# Changing a minibinder against 4a-hydroxytetrahydrobiopterin dehydratase

Target, 4a-hydroxytetrahydrobiopterin dehydratase: MALDAADAAIAALAGWSRQDEKWMQGSYRFSTFPAAIAFVDRVAEIAEAMNHHPFIAIDYKKVTLRLTTWHAGGLTELDLESARRYNEIYETSIPARG

Starting binder: MRFTIILTPKNPGEPPKVVTITLPDDDDDDDDDDIALAAAAAERIVARLKKAGYRRAIVGGEVYDISKPIDFEAAFRRLR

In silico complex, binder last:
Amino acid sequence: MALDAADAAIAALAGWSRQDEKWMQGSYRFSTFPAAIAFVDRVAEIAEAMNHHPFIAIDYKKVTLRLTTWHAGGLTELDLESARRYNEIYETSIPARG
Amino acid sequence: MRFTIILTPKNPGEPPKVVTITLPDDDDDDDDDDIALAAAAAERIVARLKKAGYRRAIVGGEVYDISKPIDFEAAFRRLR
């Protein structure tokens, strides 16, 4: 995917940015650690269904995901669709009650 | 405290998959539930990557065959 096309698409993805020519990254914040873990479980379900797995960094209540399509040598529609689904999960997430 | 799990690629030339979990350096007694929760998540993530064809995980410099159960809670507590 051309980098300007990727940047245009990523601009529509809240919380995501292109990190370099091959990778994009998004971050999600939660009020509790169990809520961050619950989100990661849903991310893992989507990743398995798409057979496309992100790097996952759980910094306590913050989850950072990194995406690339290695066999394509960079970003593809698969990365963009993954990020869209992760944002949908987050936007519909109800933080765990205190 | 930072726990890093590196899953080695199923094919030569592909990148590893990396999962990191960072917890605050708080009172040890308060950390027990968080470490257990992190370890359980690691088990679920690794089980899904096993289905994707990954074979090995590196945790704290130790190499594990992920076809066998990994006690991530014990591994994480040792790495604290």

All structures and binding changes described here are computational predictions, not experimental observations.

## Round 1: K17N and K51R

Together, K17N and K51R bring a predicted gain in binding. In the binder's second strand, Asn17 lies against target Phe55 as the lysine did, but its hydrogen bond shifts from the backbone of target His53 to that of Pro54. The shorter amide may suit this backbone partner. In the binder's first helix, Arg51 preserves the salt bridge to target Glu48. Neither change can be credited alone, and both carry forward into the new parent.

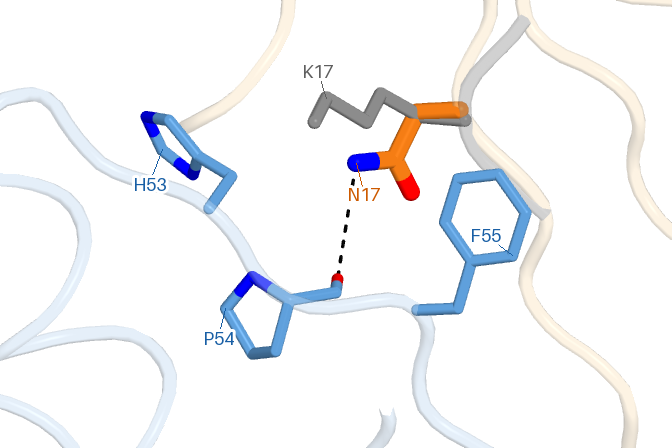
K17N, with the old side chain in gray, the new one in orange, and target His53, Pro54 and Phe55 in blue. In every panel, a dashed line is a polar contact in that particular model; the discussion ignores those that don't recur across predictions.

## Round 2: I21V, D34A and R48K

I21V, D34A and R48K produce a large predicted loss. The smaller Val21 and Ala34 still meet target Ile58 and Phe33, respectively. On the binder's helix, Arg48 had rested against target Ala44, Glu45 and Glu48, forming a salt bridge with the last. Lysine keeps the charge but loses Glu48, suggesting that reach and geometry matter too. The parent stays.

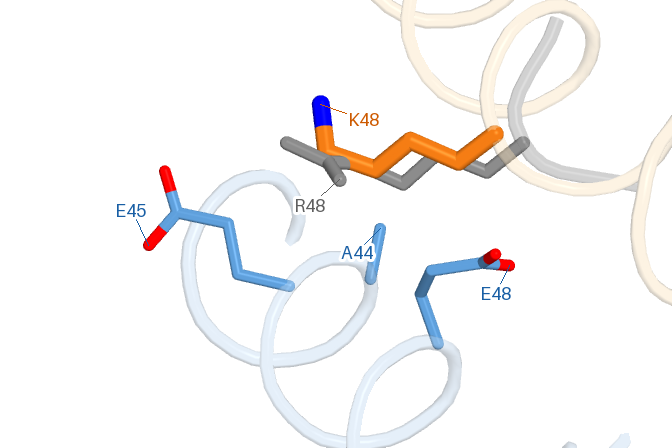
R48K beside target Ala44, Glu45 and Glu48.

## Round 3: V18L, R48H and A52S

The model predicts a large loss for V18L, R48H and A52S. Binder Leu18 preserves the strand's backbone pairing with target Ile56 and its contact with Phe55. Binder Ser52 hydrogen-bonds to target His53, where alanine simply packed. Binder His48 retains target Ala44 and Glu45 but does not engage Glu48 in this design, one possible cause of the loss.

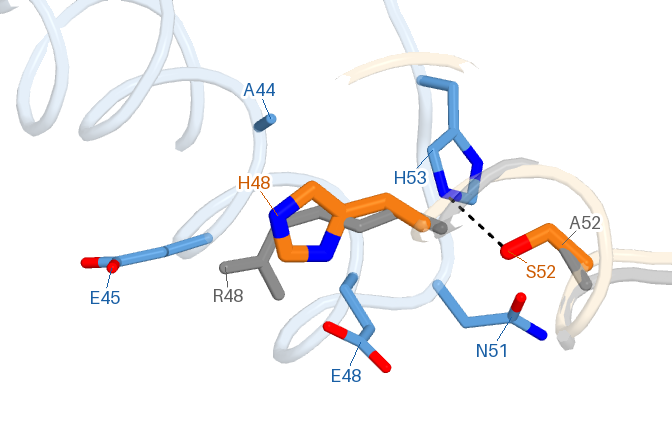
R48H and A52S with target Ala44, Glu45, Glu48, Asn51 and His53.

## Round 4: L37F and R48A

Pairing L37F with R48A gives a large predicted loss. The helix's new Phe37 meets the same target residues as leucine: Phe33, Pro34 and Ile37. Alanine at binder position 48, however, only grazes target Ala44 and Glu48. Removing arginine's packing surface and salt bridge is the likelier explanation, though the bulkier ring may also contribute.

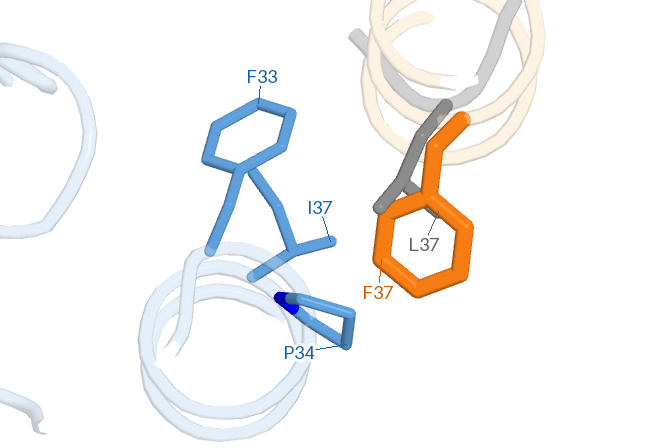
L37F against target Phe33, Pro34 and Ile37.

## Round 5: P15S, D34L and R48H

With P15S, D34L and R48H comes a predicted gain. Ser15, in a binder loop, keeps proline's contact with target Trp70. In the helix, Leu34 reaches target Tyr60 as well as Phe33, and a hydrocarbon plausibly suits those rings better than aspartate's charge. Binder His48 replaces arginine's salt bridge with a hydrogen bond to target Glu48, which binder Arg51 now also packs against.

R48H also appeared in round 3, without that hydrogen bond, so its value may depend on the accompanying changes. All three changes join the parent.

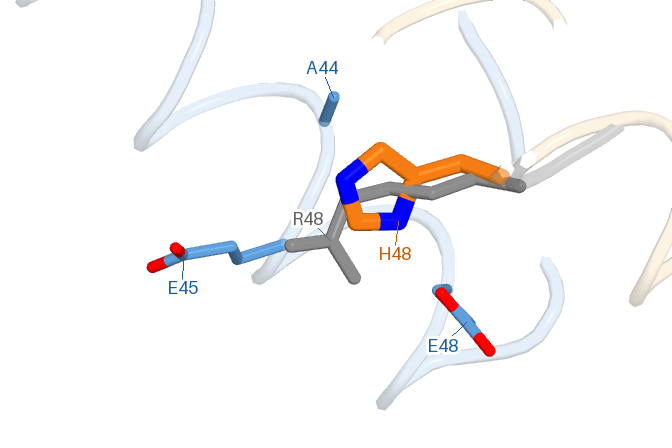
R48H next to target Ala44, Glu45 and Glu48.

## Round 6: L37F, R44M and A52V

A large predicted loss follows the helix changes L37F, R44M and A52V. Binder Phe37 extends beyond target Phe33 to Pro34 and Ile37, and binder Val52 adds target Glu48 to its His53 contact. Binder Met44 packs against target Val40 and Asp41 but cannot reproduce arginine's salt bridge to Asp41. The extra packing may be poor compensation for that charge pair.

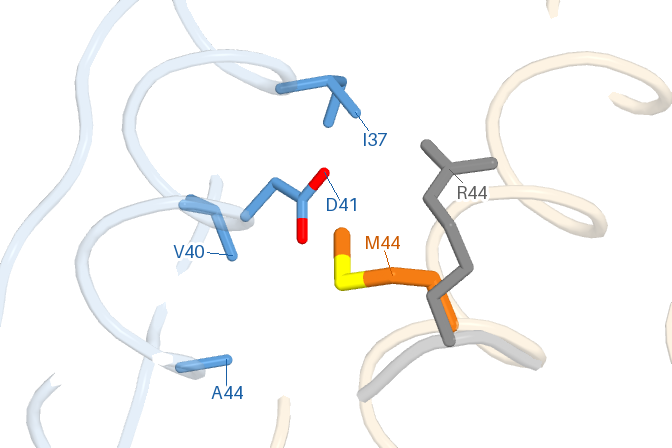
R44M among target Ile37, Val40, Asp41 and Ala44.

## Round 7: E14I, T20I and L23F

E14I, T20I and L23F lead to a large predicted loss. The binder loop's faint contact with target Trp70 at position 14 disappears. Along the strand, Ile20 keeps its backbone bonds to target Ile56 and Ile58 and adds contact with Ala57. Binder Phe23 reaches target Tyr60 as well as Phe33, while binder Leu34 loses both. The new ring may displace the leucine from this aromatic patch.

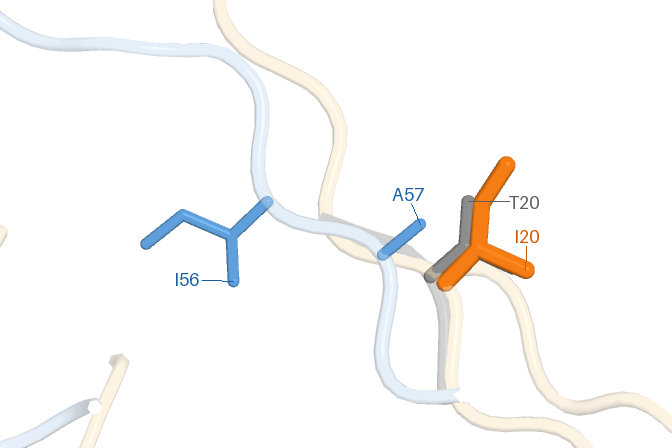
T20I alongside target Ile56 and Ala57.

## Round 8: L49K and A52V

For L49K with A52V, the prediction is a large loss. Both sit on the binder's helix, facing target His53. Lys49 substitutes a hydrogen bond for leucine's packing, and Val52 again extends to target Glu48. Bringing lysine's charge into a packed site may cost more in lost hydration than the bond repays, though valine's bulk could also be responsible.

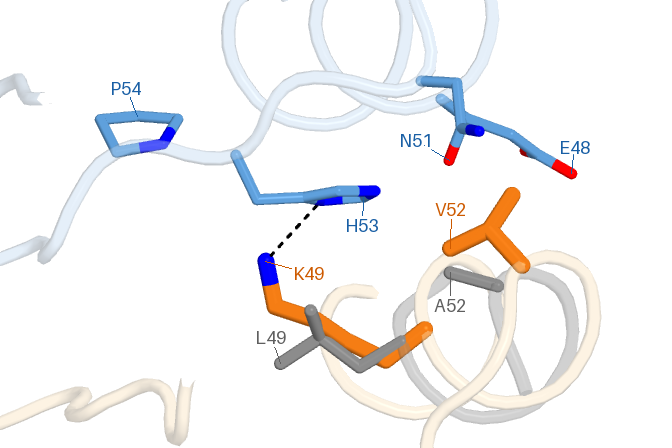
A52V and L49K with target Glu48, Asn51, His53 and Pro54.

## Round 9: P16Y and A41D

Introducing P16Y and A41D causes a large predicted loss. In the binder's loop, Tyr16 retains proline's contact with target Trp70 and adds Phe55. On the helix, the new aspartate still meets target Ile37, as alanine did, but lies close to the target's own Asp41. Repulsion between the carboxylates is a likely cost, as is placing a charge against isoleucine.

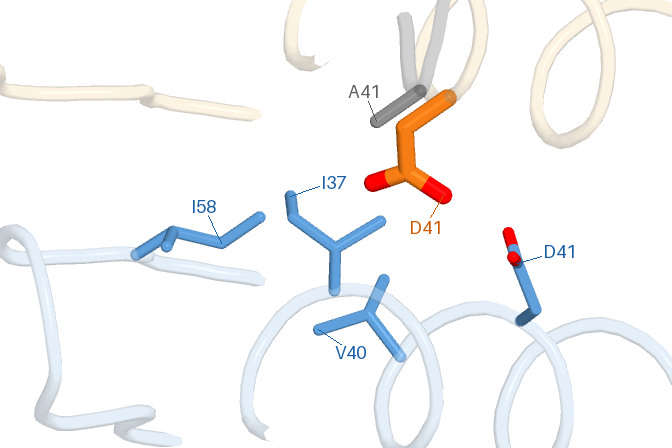
A41D near target Ile37, Val40, Asp41 and Ile58.

## Round 10: V19A and D29N

V19A and D29N yield a large predicted loss. Binder strand position 19 only brushes target Ile56 with either side chain, and loop position 29 has no lasting target contact before or after. Binder His48 loses its packing against target Glu45, but the contacts do not explain so large an effect.

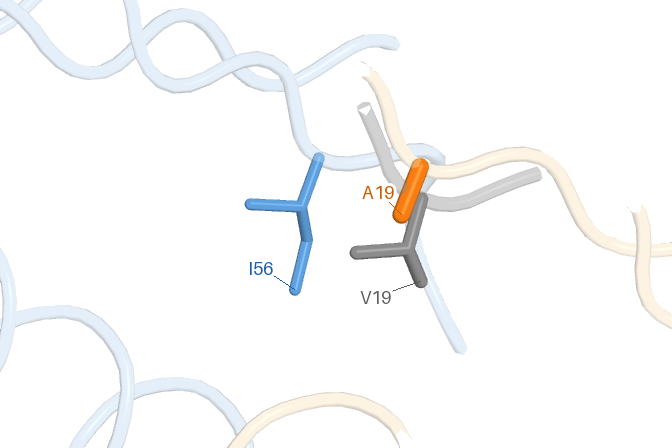
V19A beside target Ile56.

## Round 11: E14I and H48E

Combining E14I with H48E results in a large predicted loss. Binder Ile14 again makes no lasting target contact, and binder Pro16 leaves target Trp70. Glutamate at binder position 48 keeps target Ala44 but gives up histidine's Glu45 contact and hydrogen bond to target Glu48. A negative charge now faces that acid, so repulsion is the probable problem.

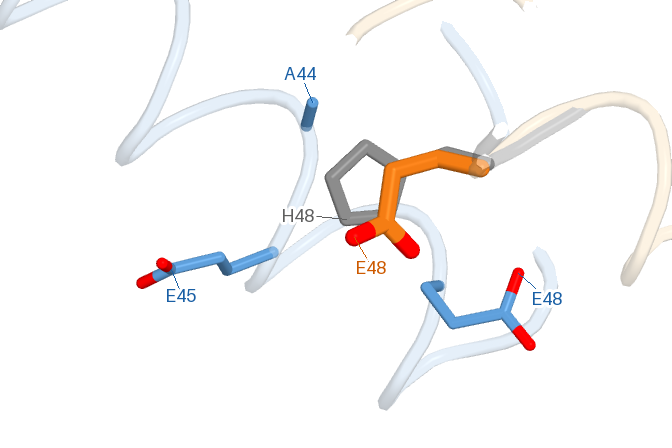
H48E facing target Ala44, Glu45 and Glu48.

## Round 12: N17L, I21V and L37T

The predicted result of N17L, I21V and L37T is a large loss. Binder Leu17 rests on target His53 and Phe55, but its side chain cannot donate asparagine's hydrogen bond to the Pro54 backbone. Binder Val21 and Thr37 keep target Ile58 and Phe33, respectively, with less hydrocarbon to offer. Binder His48 also loses its bond to target Glu48. Lost polar interactions and thinner packing could both contribute.

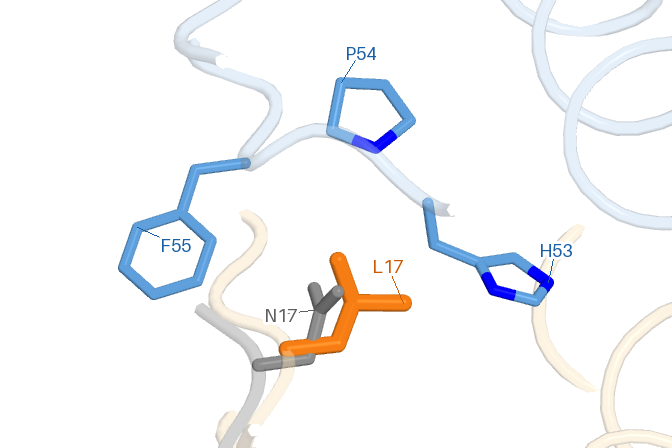
N17L with target His53, Pro54 and Phe55.

## Round 13: L34T and A38L

L34T and A38L, both in the binder's helix, give a large predicted loss. Leu38 packs against target Phe33, which alanine hardly reached. The shorter, more polar Thr34 keeps Phe33 but loses target Tyr60. Covering both rings from position 34 may matter more than adding bulk against Phe33 from the next helical turn.

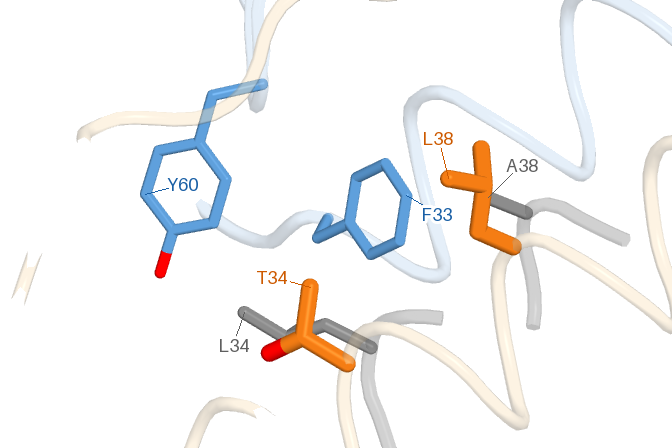
L34T and A38L by target Phe33 and Tyr60.

## Round 14: L34M, L37S and A52S

There is a large predicted loss with L34M, L37S and A52S. Binder Met34 preserves contact with target Phe33 and Tyr60, while Ser37 offers Phe33 a small polar group in place of leucine. Binder Ser52 gains hydrogen bonds to target Glu48 and His53, but binder His48 loses its own bond to Glu48. Serine may compete for that acid, and the reduced hydrophobic surface at position 37 may add to the cost.

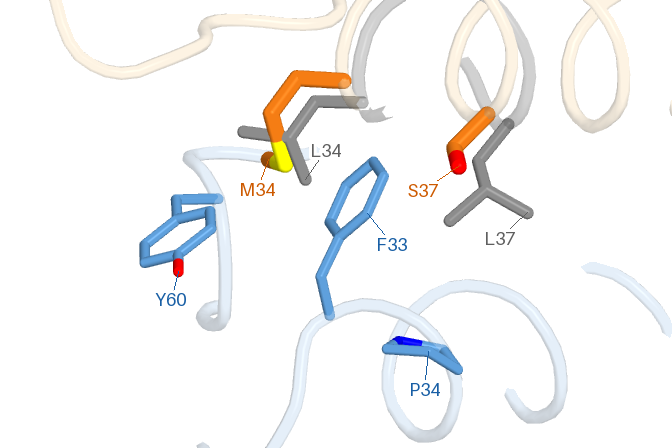
L34M and L37S near target Phe33, Pro34 and Tyr60.

## Round 15: V19I, R44V and H48F

Changing V19I, R44V and H48F together brings a large predicted loss. Binder Ile19, like valine, only skims target Ile56. Binder Val44 touches target Asp41 without a salt bridge. Binder Phe48 keeps target Ala44 but trades Glu45 and the Glu48 hydrogen bond for packing against Ala47 and His53. Both target acids lose a polar partner, which hydrophobic contact apparently cannot replace.

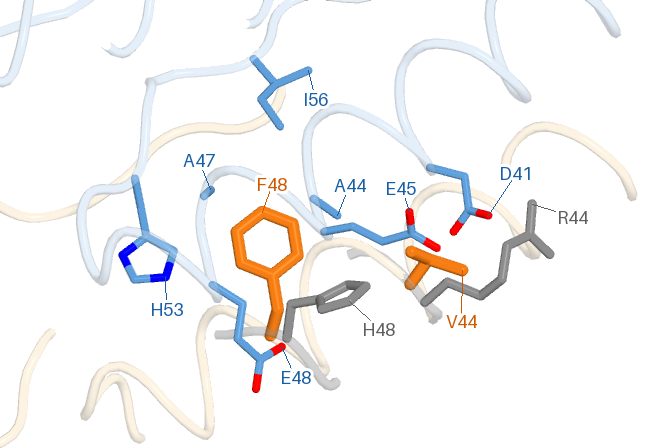
H48F and R44V with target Asp41, Ala44, Glu45, Ala47, Glu48, His53 and Ile56.

## Round 16: S15H and A52L

S15H and A52L produce a predicted loss, milder than the preceding ones. Binder His15 keeps contact with target Trp70, though neighboring Pro16 loses it. Binder Leu52 spreads beyond target His53 to Glu48 and Asn51, and binder Asn17 switches its hydrogen bond from the target's Pro54 backbone to that of His53. The larger side chains may nudge the binder out of its preferred fit.

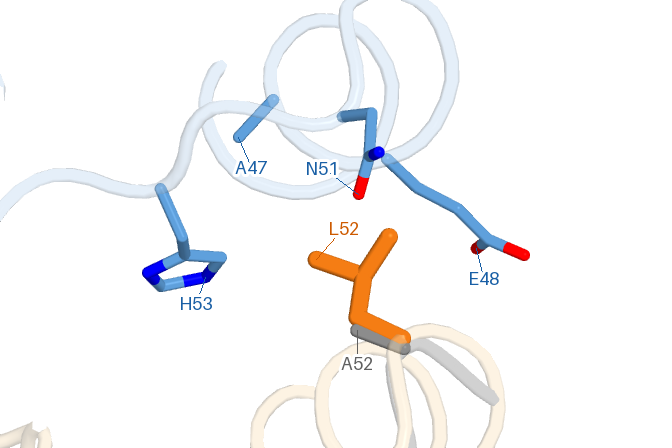
A52L among target Ala47, Glu48, Asn51 and His53.

## Round 17: G13K and E14I

G13K with E14I leaves predicted binding essentially unchanged, and the parent is retained. In the binder's loop, Lys13 is as marginal to target Trp70 as glycine was, while Ile14 gives up glutamate's faint contact. These positions seem peripheral. Unless the two effects cancel, the losses in rounds 7 and 11 probably arise from the changes accompanying E14I.

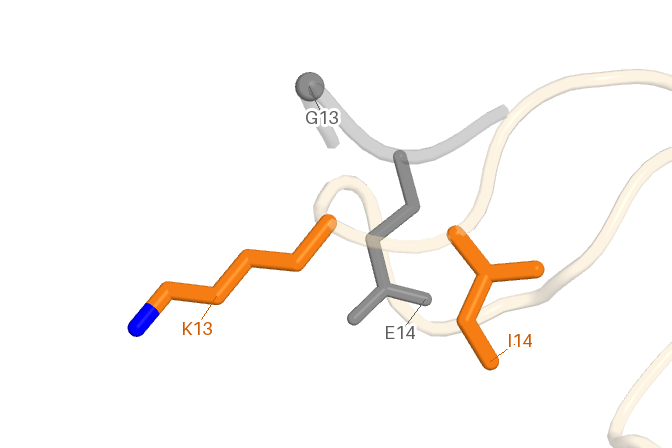
G13K and E14I, with the old binder laid onto the new pose and no target residue near enough to draw.

## Round 18: T20E, P24E and L34I

A large loss is predicted for T20E, P24E and L34I. Binder Glu20 maintains the strand pairing and adds contact with target Ala57. Just past the strand, Glu24 scarcely reaches target Tyr60, against which proline packed. Binder Ile34 has no lasting target contact, despite being leucine's isomer. Its branch near the backbone may fit poorly here, and the weakened coverage of target Phe33 and Tyr60 plausibly contributes.

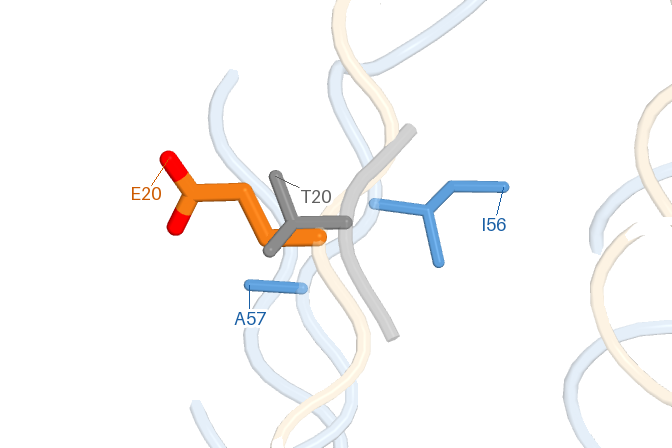
T20E alongside target Ile56 and Ala57.

## Round 19: T22S, L49Y and A52I

T22S, L49Y and A52I amount to a large predicted loss. Binder Ser22 preserves threonine's backbone bonds to target Ile58 and Tyr60 and its hydrogen bond to Asp59. Binder Tyr49 abandons leucine's contact with target His53 and only grazes Pro54 and Ile56, while Ile52 stays against His53. Binder His48 and Arg51 also lose packing against target Glu45 and Glu48, respectively, suggesting that the added bulk unsettles this end of the helix.

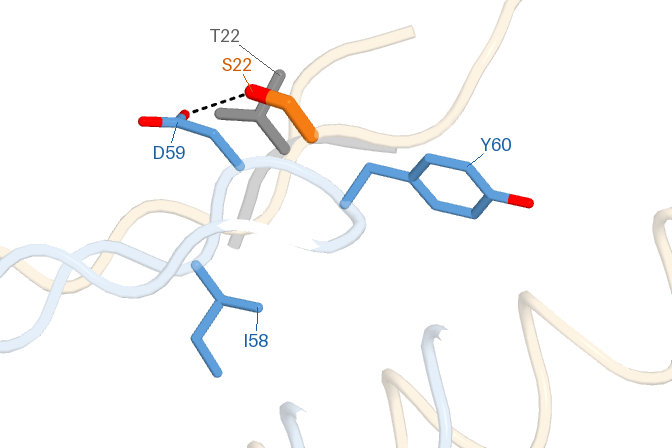
T22S with target Ile58, Asp59 and Tyr60.

## The resulting design

The best design is the parent established in round 5, carrying P15S, K17N, D34L, R48H and K51R. It shows a large predicted gain over the starting binder, and its interface is modelled with confidence.

Final binder: MRFTIILTPKNPGESPNVVTITLPDDDDDDDDDLIALAAAAAERIVAHLKRAGYRRAIVGGEVYDISKPIDFEAAFRRLR

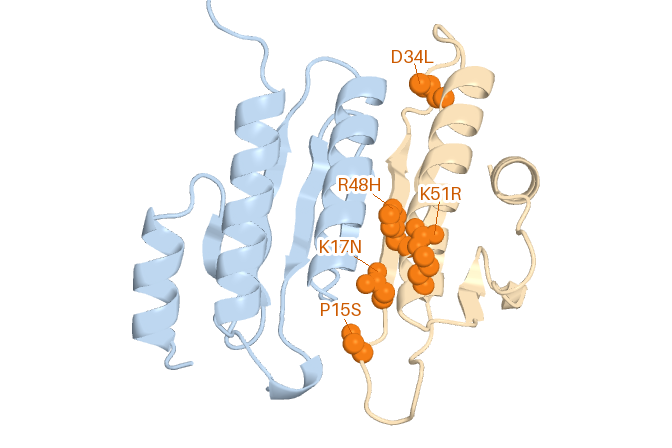
The final complex, with the target in pale blue, the binder in pale orange, and side chains that differ from the start as orange spheres.

## What the target wants from a binder

The predictions favor a strand paired with the target's strand and a helix matched to the neighboring surface. Because changes always come in groups, each positional preference is an inference.

Along the strand, binder Val18, Thr20 and Thr22 make backbone bonds to target Ile56, Ile58 and Tyr60. Binder Asn17 supplies a hydrogen bond to the target's Pro54 backbone, and Ile21 covers target Ile58. In the preceding loop, Ser15 and Pro16 meet target Trp70, while positions 13 and 14 appear tolerant.

Around target Phe33 and Tyr60, the predictions favor well-fitted hydrophobic side chains: binder Leu23, Pro24, Leu34 and Leu37. Farther along the helix, binder Ala41 and Ile45 cover target Ile37 and Val40. Target His53 seems best served by leucine at binder position 49 and a small alanine at 52, since every design replacing either shows a predicted loss.

The target's acids call for positive or hydrogen-bonding partners: binder Arg44 for target Asp41, and binder His48 and Arg51 for target Glu48. The predictions argue against acids at binder positions 41 and 48, purely hydrophobic replacements at 44 and 48, and added bulk that gains new contacts while disturbing existing ones.